Refining an antibody against a PilZ domain protein

The target was a PilZ domain-containing protein from Gammaproteobacteria. Its site combined two helical stretches, neighbouring loops and part of a sheet, presenting aromatic and aliphatic side chains alongside lysines. The binder was an antibody Fv, with heavy (HC) and light (LC) chains each numbered sequentially. Every structure and binding call here came from prediction, not measurement.

Target sequence: MALSMGGNSIINVSIPNKNILYASYMPFVTDGGLFVRTNKKHNLGDEVFLLIDLIDEEEKIPVTGKVVWISPVNQGSRVQGVGIQFSPADSAKAKEKVLKYLAGLLEGNTQPTFTM

Starting antibody: VH: EVQLQQSGPELVQPGASVKISCKTSGYTFTDLPVHWVKQSHGKSLEWIGGINLIPDLISYKQSFKDKATLTVDKSSSTAYMELNSLTSEDSAVYYCATGIMEYWGQGTLVTVSA VL: DILLTQSPAILSVSPGERVSFSCRASQSVEIYLHWFQQRINGSPRLLIEYAKKSASGIPSRFSGSGSGTDFTLTINSVESEDIADYYCQQSKTPLLTFGSGTKLEIK

Predicted structure:
């Protein structure tokens, strides 16, 4: 039996390359964070569920988080952007995937081996 | 090939303003932030500020908050930095750079003289 | 703001020697530490990104190590073209900072 645990907003995120990942990732946010575009209205503190289609990952990456930043909306753009802080429970998983593509770190290896 | 082409050297009087351009090519302009860096003669590199276009965010080092103004023109893929109220302390080479600064402009020499 | 302290200010070595550059951060920057080379009259050039990853086109004699607060750039066999200033830079925060630099001289 599946139990519904409340109404979290689901945000599908497509990050097709390293440049977009670099621009979207917020290492200065506690537990890490990701800036995402969304056409839904969000408020600070909203809990969200990210489903991240990351570069060439075979499976989408599920990450829970909360809205910690909302971009200003100008008249020429109807698409709101929000900064999502990763939940403590998902932080390590999310950061590992991010750093795989940004820094070239191998999954499950916290000390990459660079030999001459 | 990514290229950042900066405007030419400036010789200006104290109290004037100068606007330095940084024209980019070889990548999608809105994908990467543009940073500005000051280097006085014989001195280290000093970050001035950066402008992100995703998110739309401008950051300044506190000491430059009232000195520099960063803007962009998306239609020409060009970033700008305006320096105001120039003094001899502003004489330096100014660089633009993208992303984690993997690509740099050639630098713009600004000389402030009496 | 995160202070990056580079030491020593000047390194003077002979061709072929191994040399190491130190960068210490005032608080953890995790792996968000990058190294740059600047030759006389040149723009800075990215050498090492994310503490340990060589940038494109960088000779294998350059390597980076460290995480958190203590970082090292190493040239395992110095060549004359390596005469330059070397800077560390952190990107953990949106307020980026550079170290003060280390000048490499060849005896």
């Amino acid at each position: 039996m599946a139990l519904s645990m409340g109404g979290n907003s689901i945000i599908n995120v497509s990050i097709p390359n390293k440049n977009i990942l670099y621009a979207s990732y917020m290492p200065f946010v506690t537990d890490g964070g990701l800036f995402v575009r969304t056409n839904k209205k969000h408020n600070l503190g909203d809990e969200v569920f990210l489903l991240i289609d990351l570069i060439d990952e075979e499976e989408k990456i599920p990450v829970t988080g909360k809205v910690v930043w909302i971009s200003p909306v100008n008249q020429g753009s109807r698409v709101q952007g929000v900064g999502i802080q990763f939940s403590p429970a998902d932080s390590a998983k999310a950061k590992e995937k991010v750093l795989k593509y940004l820094a070239g770190l191998l999954e499950g290896n916290t000390q990459p081996t660079f030999t001459m | 090939e990514v290229q950042l082409q900066q405007s030419g050297p400036e010789l200006v009087q104290p109290g004037a303003s100068v606007k330095i351009s940084c024209k980019t090519s070889g990548y999608t302009f809105t994908d990467l932030p543009v940073h500005w860096v000051k280097q006085s003669h014989g001195k280290s590199l000093e970050w001035i500020g950066g402008i992100n276009l995703i998110p739309d965010l401008i950051s300044y080092k506190q000491s430059f908050k009232d000195k520099a103004t960063l803007t962009v023109d998306k239609s020409s893929s060009t970033a700008y930095m305006e320096l105001n109220s120039l003094t001899s302390e502003d004489s330096a080479v100014y660089y633009c750079a993208t992303g984690i600064m993997e690509y740099w402009g050639q630098g713009t020499l600004v000389t402030v003289s009496a | 703001d995160i202070l990056l302290t580079q030491s020593p200010a000047i390194l003077s070595v002979s061709p072929g020697e191994r040399v190491s550059f130190s960068c210490r951060a005032s608080q953890s920057v995790e792996i968000y530490l990058h190294w740059f080379q600047q030759r006389i009259n040149g723009s800075p050039r990215l050498l090492i990104e994310y503490a340990k990853k060589s940038a494109s086109g960088i000779p294998s004699r350059f390597s980076g190590s460290g995480s958190g607060t203590d970082f090292t750039l190493t040239i395992n066999s110095v060549e004359s073209e390596d005469i330059a200033d070397y800077y560390c830079q952190q990107s953990k925060t949106p307020l980026l900072t550079f170290g003060s630099g280390t000048k490499l001289e060849i005896k």

In the starting model, HC D31, L32 and P33 lay against target I20, N19 and Y22, respectively, and the third HC loop also met Y22. HC I54 and P55 covered target F35, with the proline reaching W69 too. The LC aromatics Y32 and Y50 faced the target's Y25, P27, L99, L102 and A103, while LC K92 and P94 met P27 and F28. Each trial was compared with the reference, the best design up to that point.

The first trial was HC I54Y. In its presence, predicted binding appeared greatly diminished. The isoleucine, in the second HC loop, had rested against target F35, and with tyrosine the antibody could no longer be placed reliably. Perhaps the space suited a compact, nonpolar side chain better than a long ring ending in a hydroxyl.

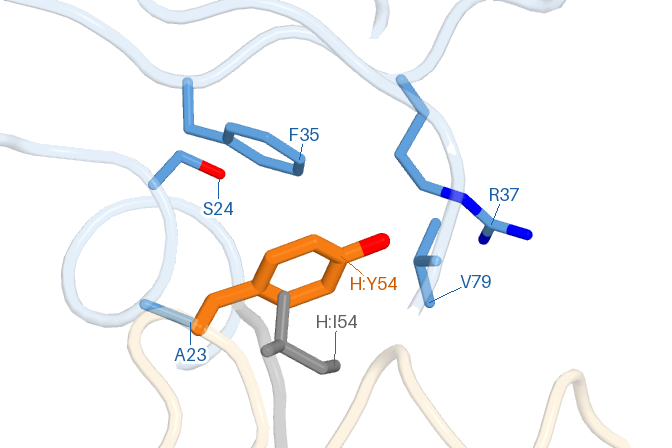
HC I54Y near target A23, S24, F35 and R37, with the old side chain gray, the new one orange and target residues blue. Throughout, dashed lines are the polar contacts of just the one model drawn; the text counts only contacts that most of the models share.

Next came HC G99N, in the third HC loop. The predicted call: worse. The glycine's backbone had hydrogen-bonded to target Y22, and the variant's position on the target was uncertain. Glycine allows close approaches and unusual backbone angles, either of which asparagine may have disturbed.

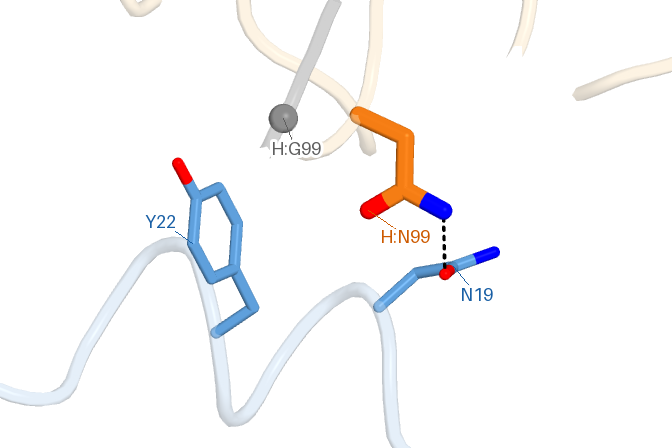
HC G99N with target N19 and Y22.

The third trial combined HC L32F, HC L53F and LC P94L. Honestly, this mutant looked like a large step backward in predicted binding. HC L32 had touched target N19, LC P94 had leaned on target F28, and HC L53 had no consistent partner. No dependable arrangement emerged. Added bulk or the loss of proline's rigidity could have mattered, but no single substitution could be blamed.

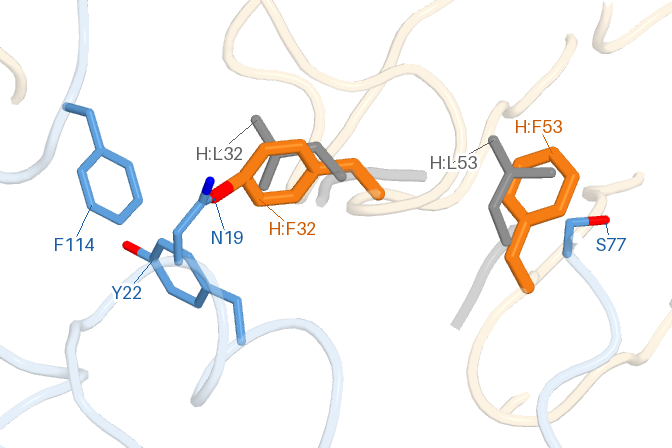
HC L32F and L53F with target N19, Y22, S77 and F114.

In the presence of HC I100M, computed binding appeared enhanced, and this design became the reference. Both side chains lay against target Y22. Methionine is unbranched and flexible, so it may have settled more comfortably on the ring, although the unchanged contact did not explain the gain.

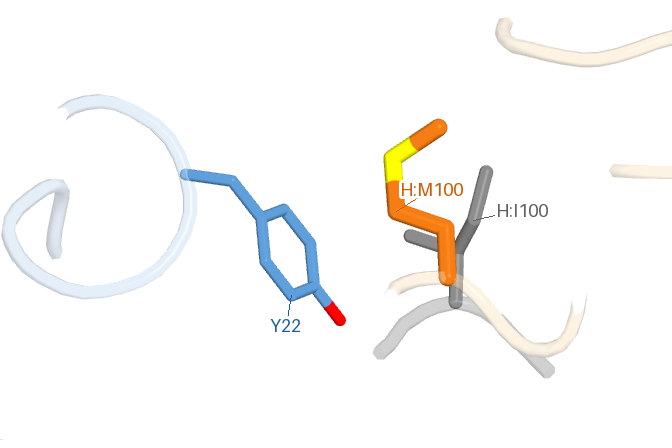
HC I100M beside target Y22.

For LC I31W, in the first LC loop, the predicted call was far worse. The isoleucine had met target L99, an aliphatic pairing at the surface of a helix. With tryptophan, the model gave no trustworthy placement, suggesting that the large, rigid indole did not fit there.

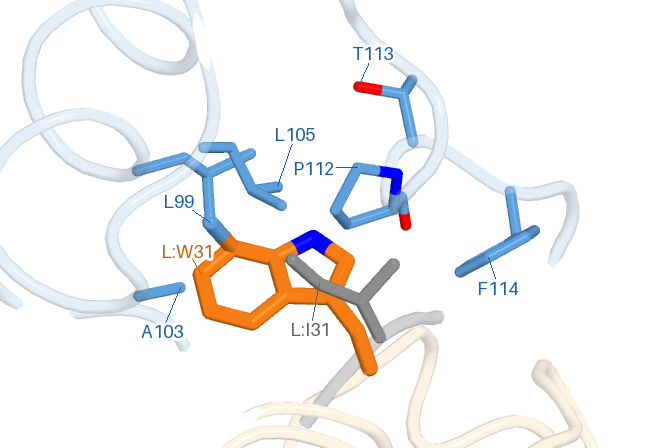
LC I31W with target L99, A103, L105 and F114.

Then HC L53A, LC Y32N and LC Y50R were tried together. Frankly, the modelled mutant looked like a major setback. HC L53 had only grazed target R37, but the tyrosines had been well engaged. LC Y32 had hydrogen-bonded to target Y25 and nestled against Y25, P27 and L99, while LC Y50 had covered target L102 and A103. The variant found no clear seat on the target. Putting polar and charged groups on that greasy surface was a plausible cause, though the substitutions were not separated.

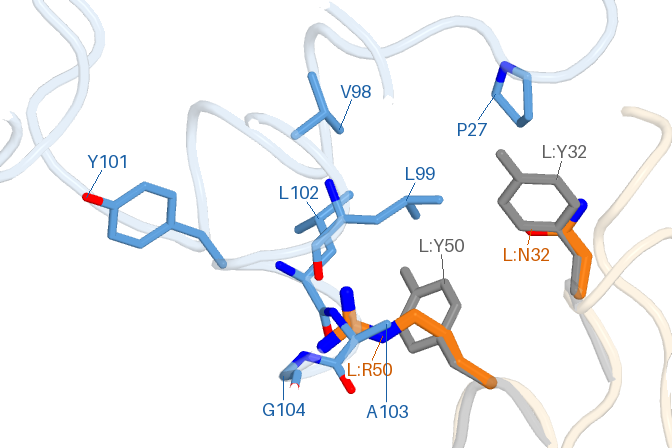
LC Y50R and Y32N, laid onto the earlier design's pose, with target P27, L99, L102 and A103.

With HC D56G, predicted binding appeared greatly enhanced, and the variant took over as the reference. Neither aspartate nor glycine made a lasting contact with the target. What changed was nearby in the second HC loop, where N52 gained a hydrogen bond to the backbone of target A23. Glycine may have let the loop turn more favorably, or removing the negative charge may have helped. A residue evidently could matter without touching the target itself.

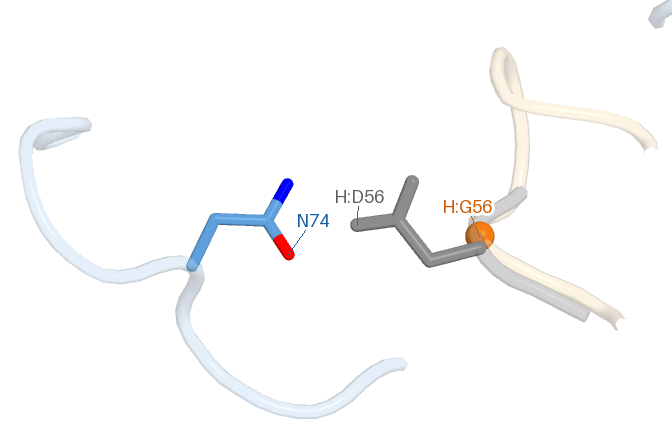
HC D56G with target N74.

Its neighbour followed, with HC L57F. The computed call: worse. Leucine and phenylalanine both lay against target W69, so the contacts offered no explanation. Pairing a ring with tryptophan sounds attractive, but leucine's shape may simply have fitted better.

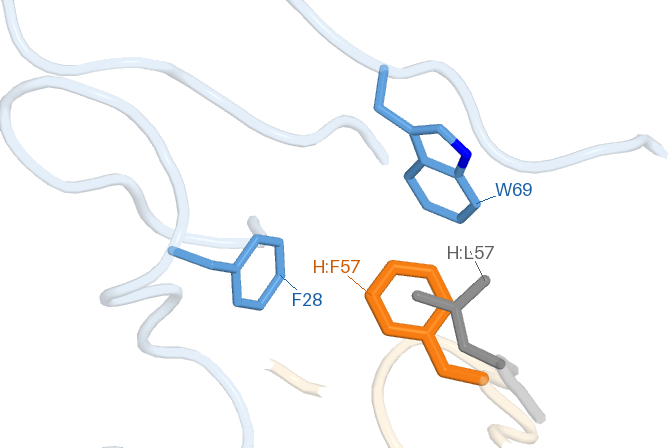
HC L57F with target F28 and W69.

The LC K92V mutant, honestly, looked like a step backward in the prediction. This lysine, in the third LC loop, had hydrogen-bonded to the backbone of target P27. Valine lost that bond and kept only the main-chain hydrogen bond with target F28. A new contact between HC I54 and target S24 did not make up the difference. Valine was probably too short to engage P27.

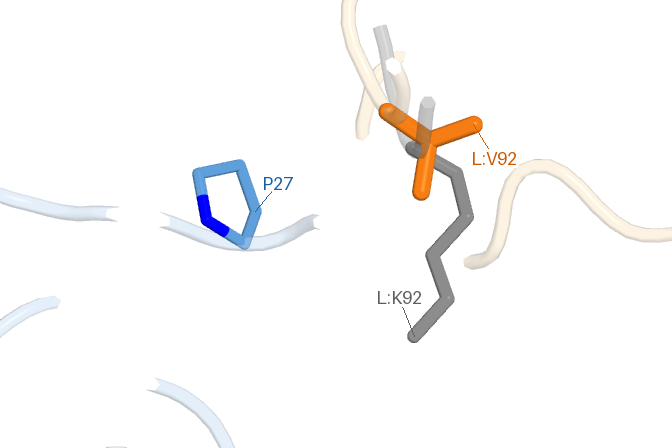
LC K92V beside target P27.

In the presence of HC L32V, I54E and L57I together, predicted binding appeared sharply diminished. The original residues had met target N19, the A23 and F35 pair, and W69, respectively, and the new complex could not be modelled with confidence. A carboxylate against nonpolar A23 and F35 would be costly, and both designs that replaced HC I54 had fared badly. Still, the accompanying substitutions could have contributed.

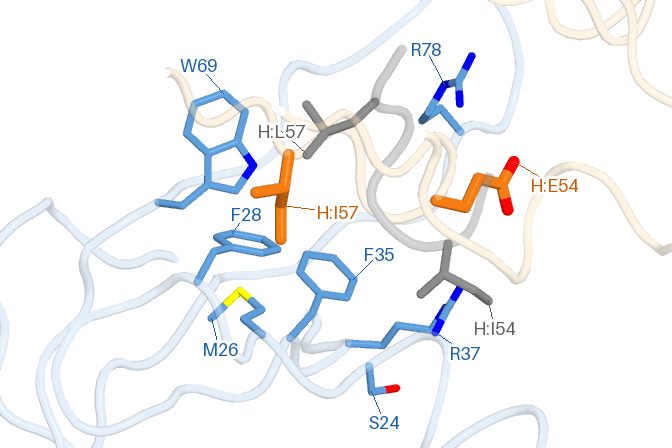
HC I54E and L57I with target S24, F35, R37 and W69.

For HC P55R, the modelled call was worse. Proline had sat against target F35 and W69, whereas arginine lay along M26, F28 and F35. LC K92 picked up contact with target P27, but HC I54 lost F35 and HC L57 lost W69. The long side chain seemed to find partners of its own at its neighbours' expense.

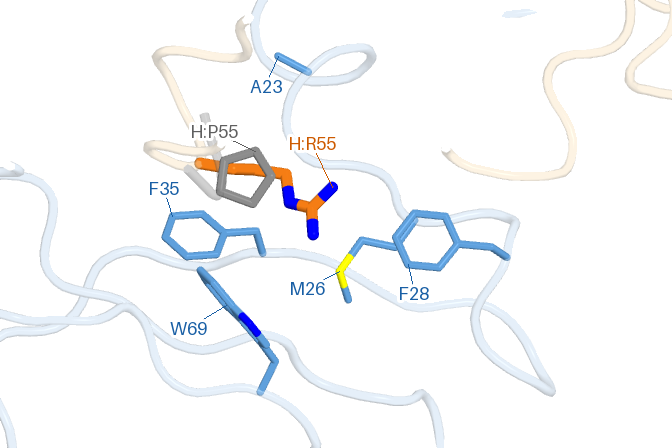
HC P55R with target M26, F28, F35 and W69.

HC L32F was then tried alone. Honestly, it looked like a step down in predicted binding. Phenylalanine touched target N19 just as leucine had, and LC Y32 gained contact with target L99, so the contacts did not account for the decline. Together with the earlier combinations, this gave no reason to replace the leucine.

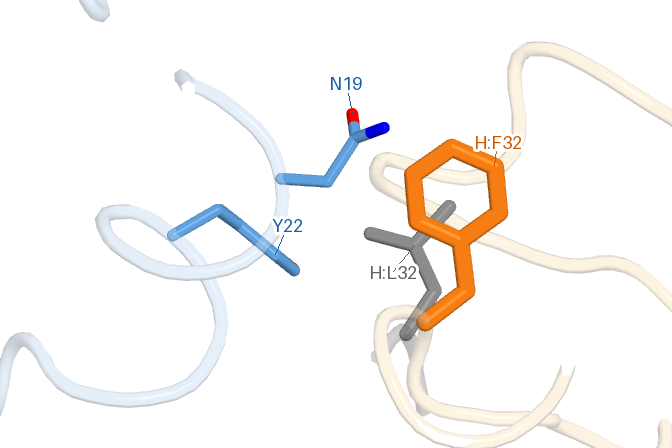
HC L32F with target N19 and Y22.

The next trial joined HC M100I, a return to the starting residue, with LC Y32F and LC K92F. In their presence, computed binding appeared enhanced, and all three passed into the new reference. HC I100 still met target Y22. LC F32 gave up tyrosine's hydrogen bond to target Y25 but lay against Y25, P27 and L99. LC F92 exchanged the backbone hydrogen bonds with target P27 and F28 for nonpolar contact with both.

Elsewhere, HC N52 settled against target A23 and LC E49 regained its starting salt bridge with target K18, while LC K53 lost touch with target A103. Surrounding target P27 with aromatic rings was a reasonable explanation for the gain, but no substitution could claim it alone, and the result did not show that isoleucine had overtaken methionine.

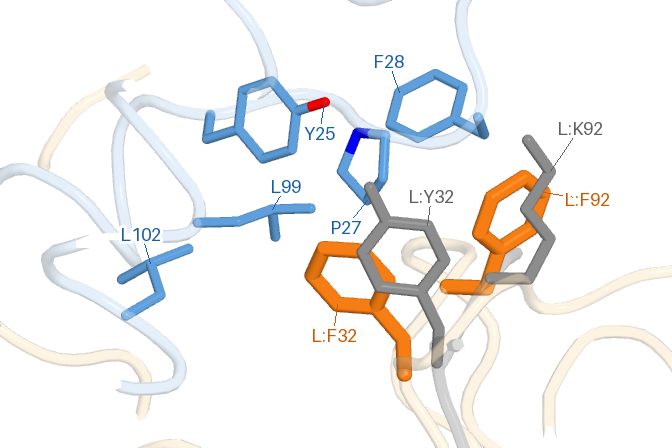
LC Y32F and K92F with target Y25, P27, F28, L99 and L102.

HC N52W drew a predicted call of far worse. Asparagine had both touched target A23 and hydrogen-bonded to its backbone, while tryptophan held no stable contact. The return of the bond between HC G99 and target Y22 did not compensate. A small polar side chain seemed well matched to this close approach to the target's main chain.

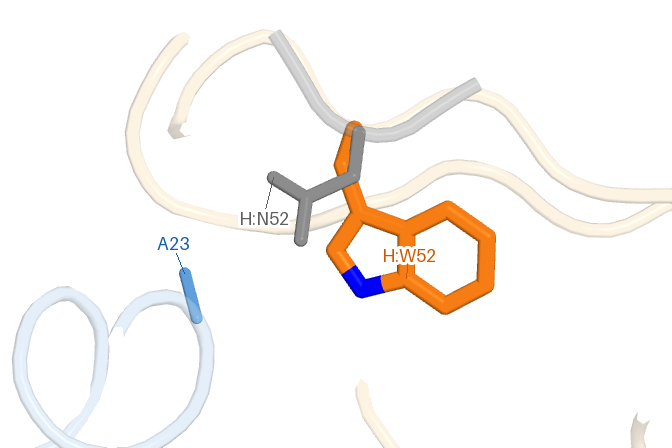
HC N52W beside target A23.

HC P55R was tried again on the newer reference, and honestly, the prediction looked like a wash. Arginine traded proline's contacts with target F35 and W69 for A23, M26 and F35. HC I54 again lost F35, but this time no loss was seen at HC L57. That might explain the milder result, although arginine was not an improvement in either setting, and proline stayed.

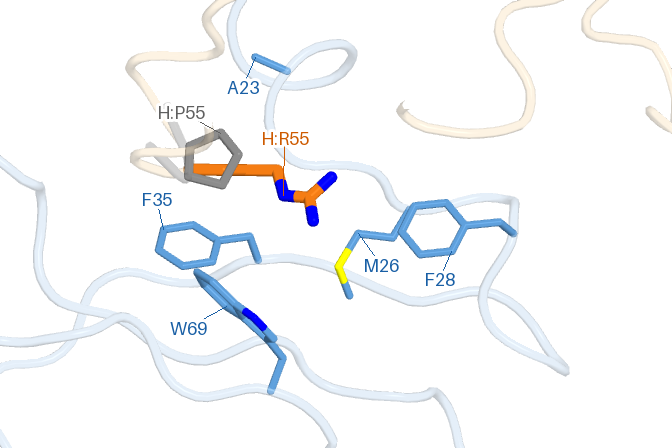
HC P55R with target A23, M26, F28, F35 and W69.

In the presence of LC F92N, predicted binding appeared greatly diminished. The ring's contacts with target P27 and F28 disappeared, leaving only a main-chain hydrogen bond with F28, as with valine earlier. Across the residues tried, this position seemed to reward a side chain long enough to engage P27, as lysine and phenylalanine did.

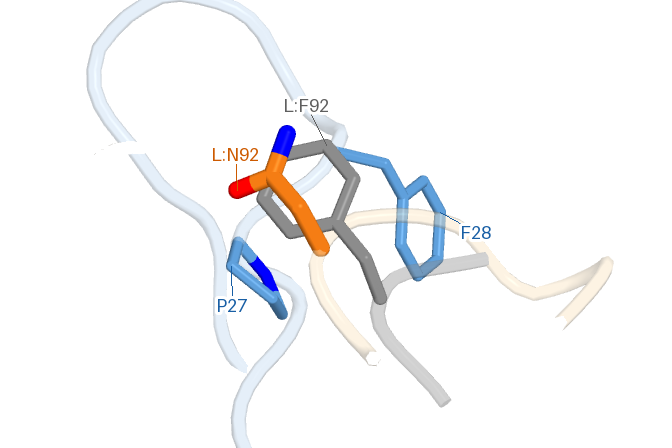
LC F92N with target P27 and F28.

The best design overall therefore carried HC D56G, LC Y32F and LC K92F, with HC I100 back as it began. Its interface was modelled with confidence, and its predicted binding was far better than at the start.

Final antibody: VH: EVQLQQSGPELVQPGASVKISCKTSGYTFTDLPVHWVKQSHGKSLEWIGGINLIPGLISYKQSFKDKATLTVDKSSSTAYMELNSLTSEDSAVYYCATGIMEYWGQGTLVTVSA VL: DILLTQSPAILSVSPGERVSFSCRASQSVEIFLHWFQQRINGSPRLLIEYAKKSASGIPSRFSGSGSGTDFTLTINSVESEDIADYYCQQSFTPLLTFGSGTKLEIK

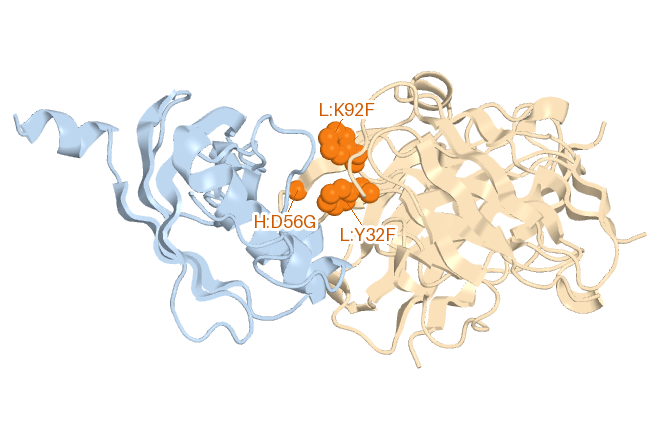
The whole final complex, with the target pale blue, the antibody pale orange and side chains that differ from the start as orange spheres.

So what did this target want? The predictions favored a largely nonpolar surface with well-matched shapes. On the LC, that meant aromatic rings at 32 and 92 around target Y25, P27 and F28, isoleucine at 31 against target L99, and the retained Y50 over target L102 and A103. LC E30 and E49 formed modelled salt bridges with target K95 and K18, though neither was varied.

On the HC, the predictions favored compact I54, P55 and L57 toward target F35 and W69, N52 bonding to the backbone of target A23, and glycine at 56 to support that loop indirectly. Near target N19 and Y22, they favored leucine at HC 32, glycine at 99, and methionine or isoleucine at 100. They argued against larger rings at HC 32, 52, 54 and 57 or LC 31, and against short side chains at LC 92. Less certainly, since those substitutions came in combinations, they also discouraged placing polar or charged groups against the target's hydrophobic patches.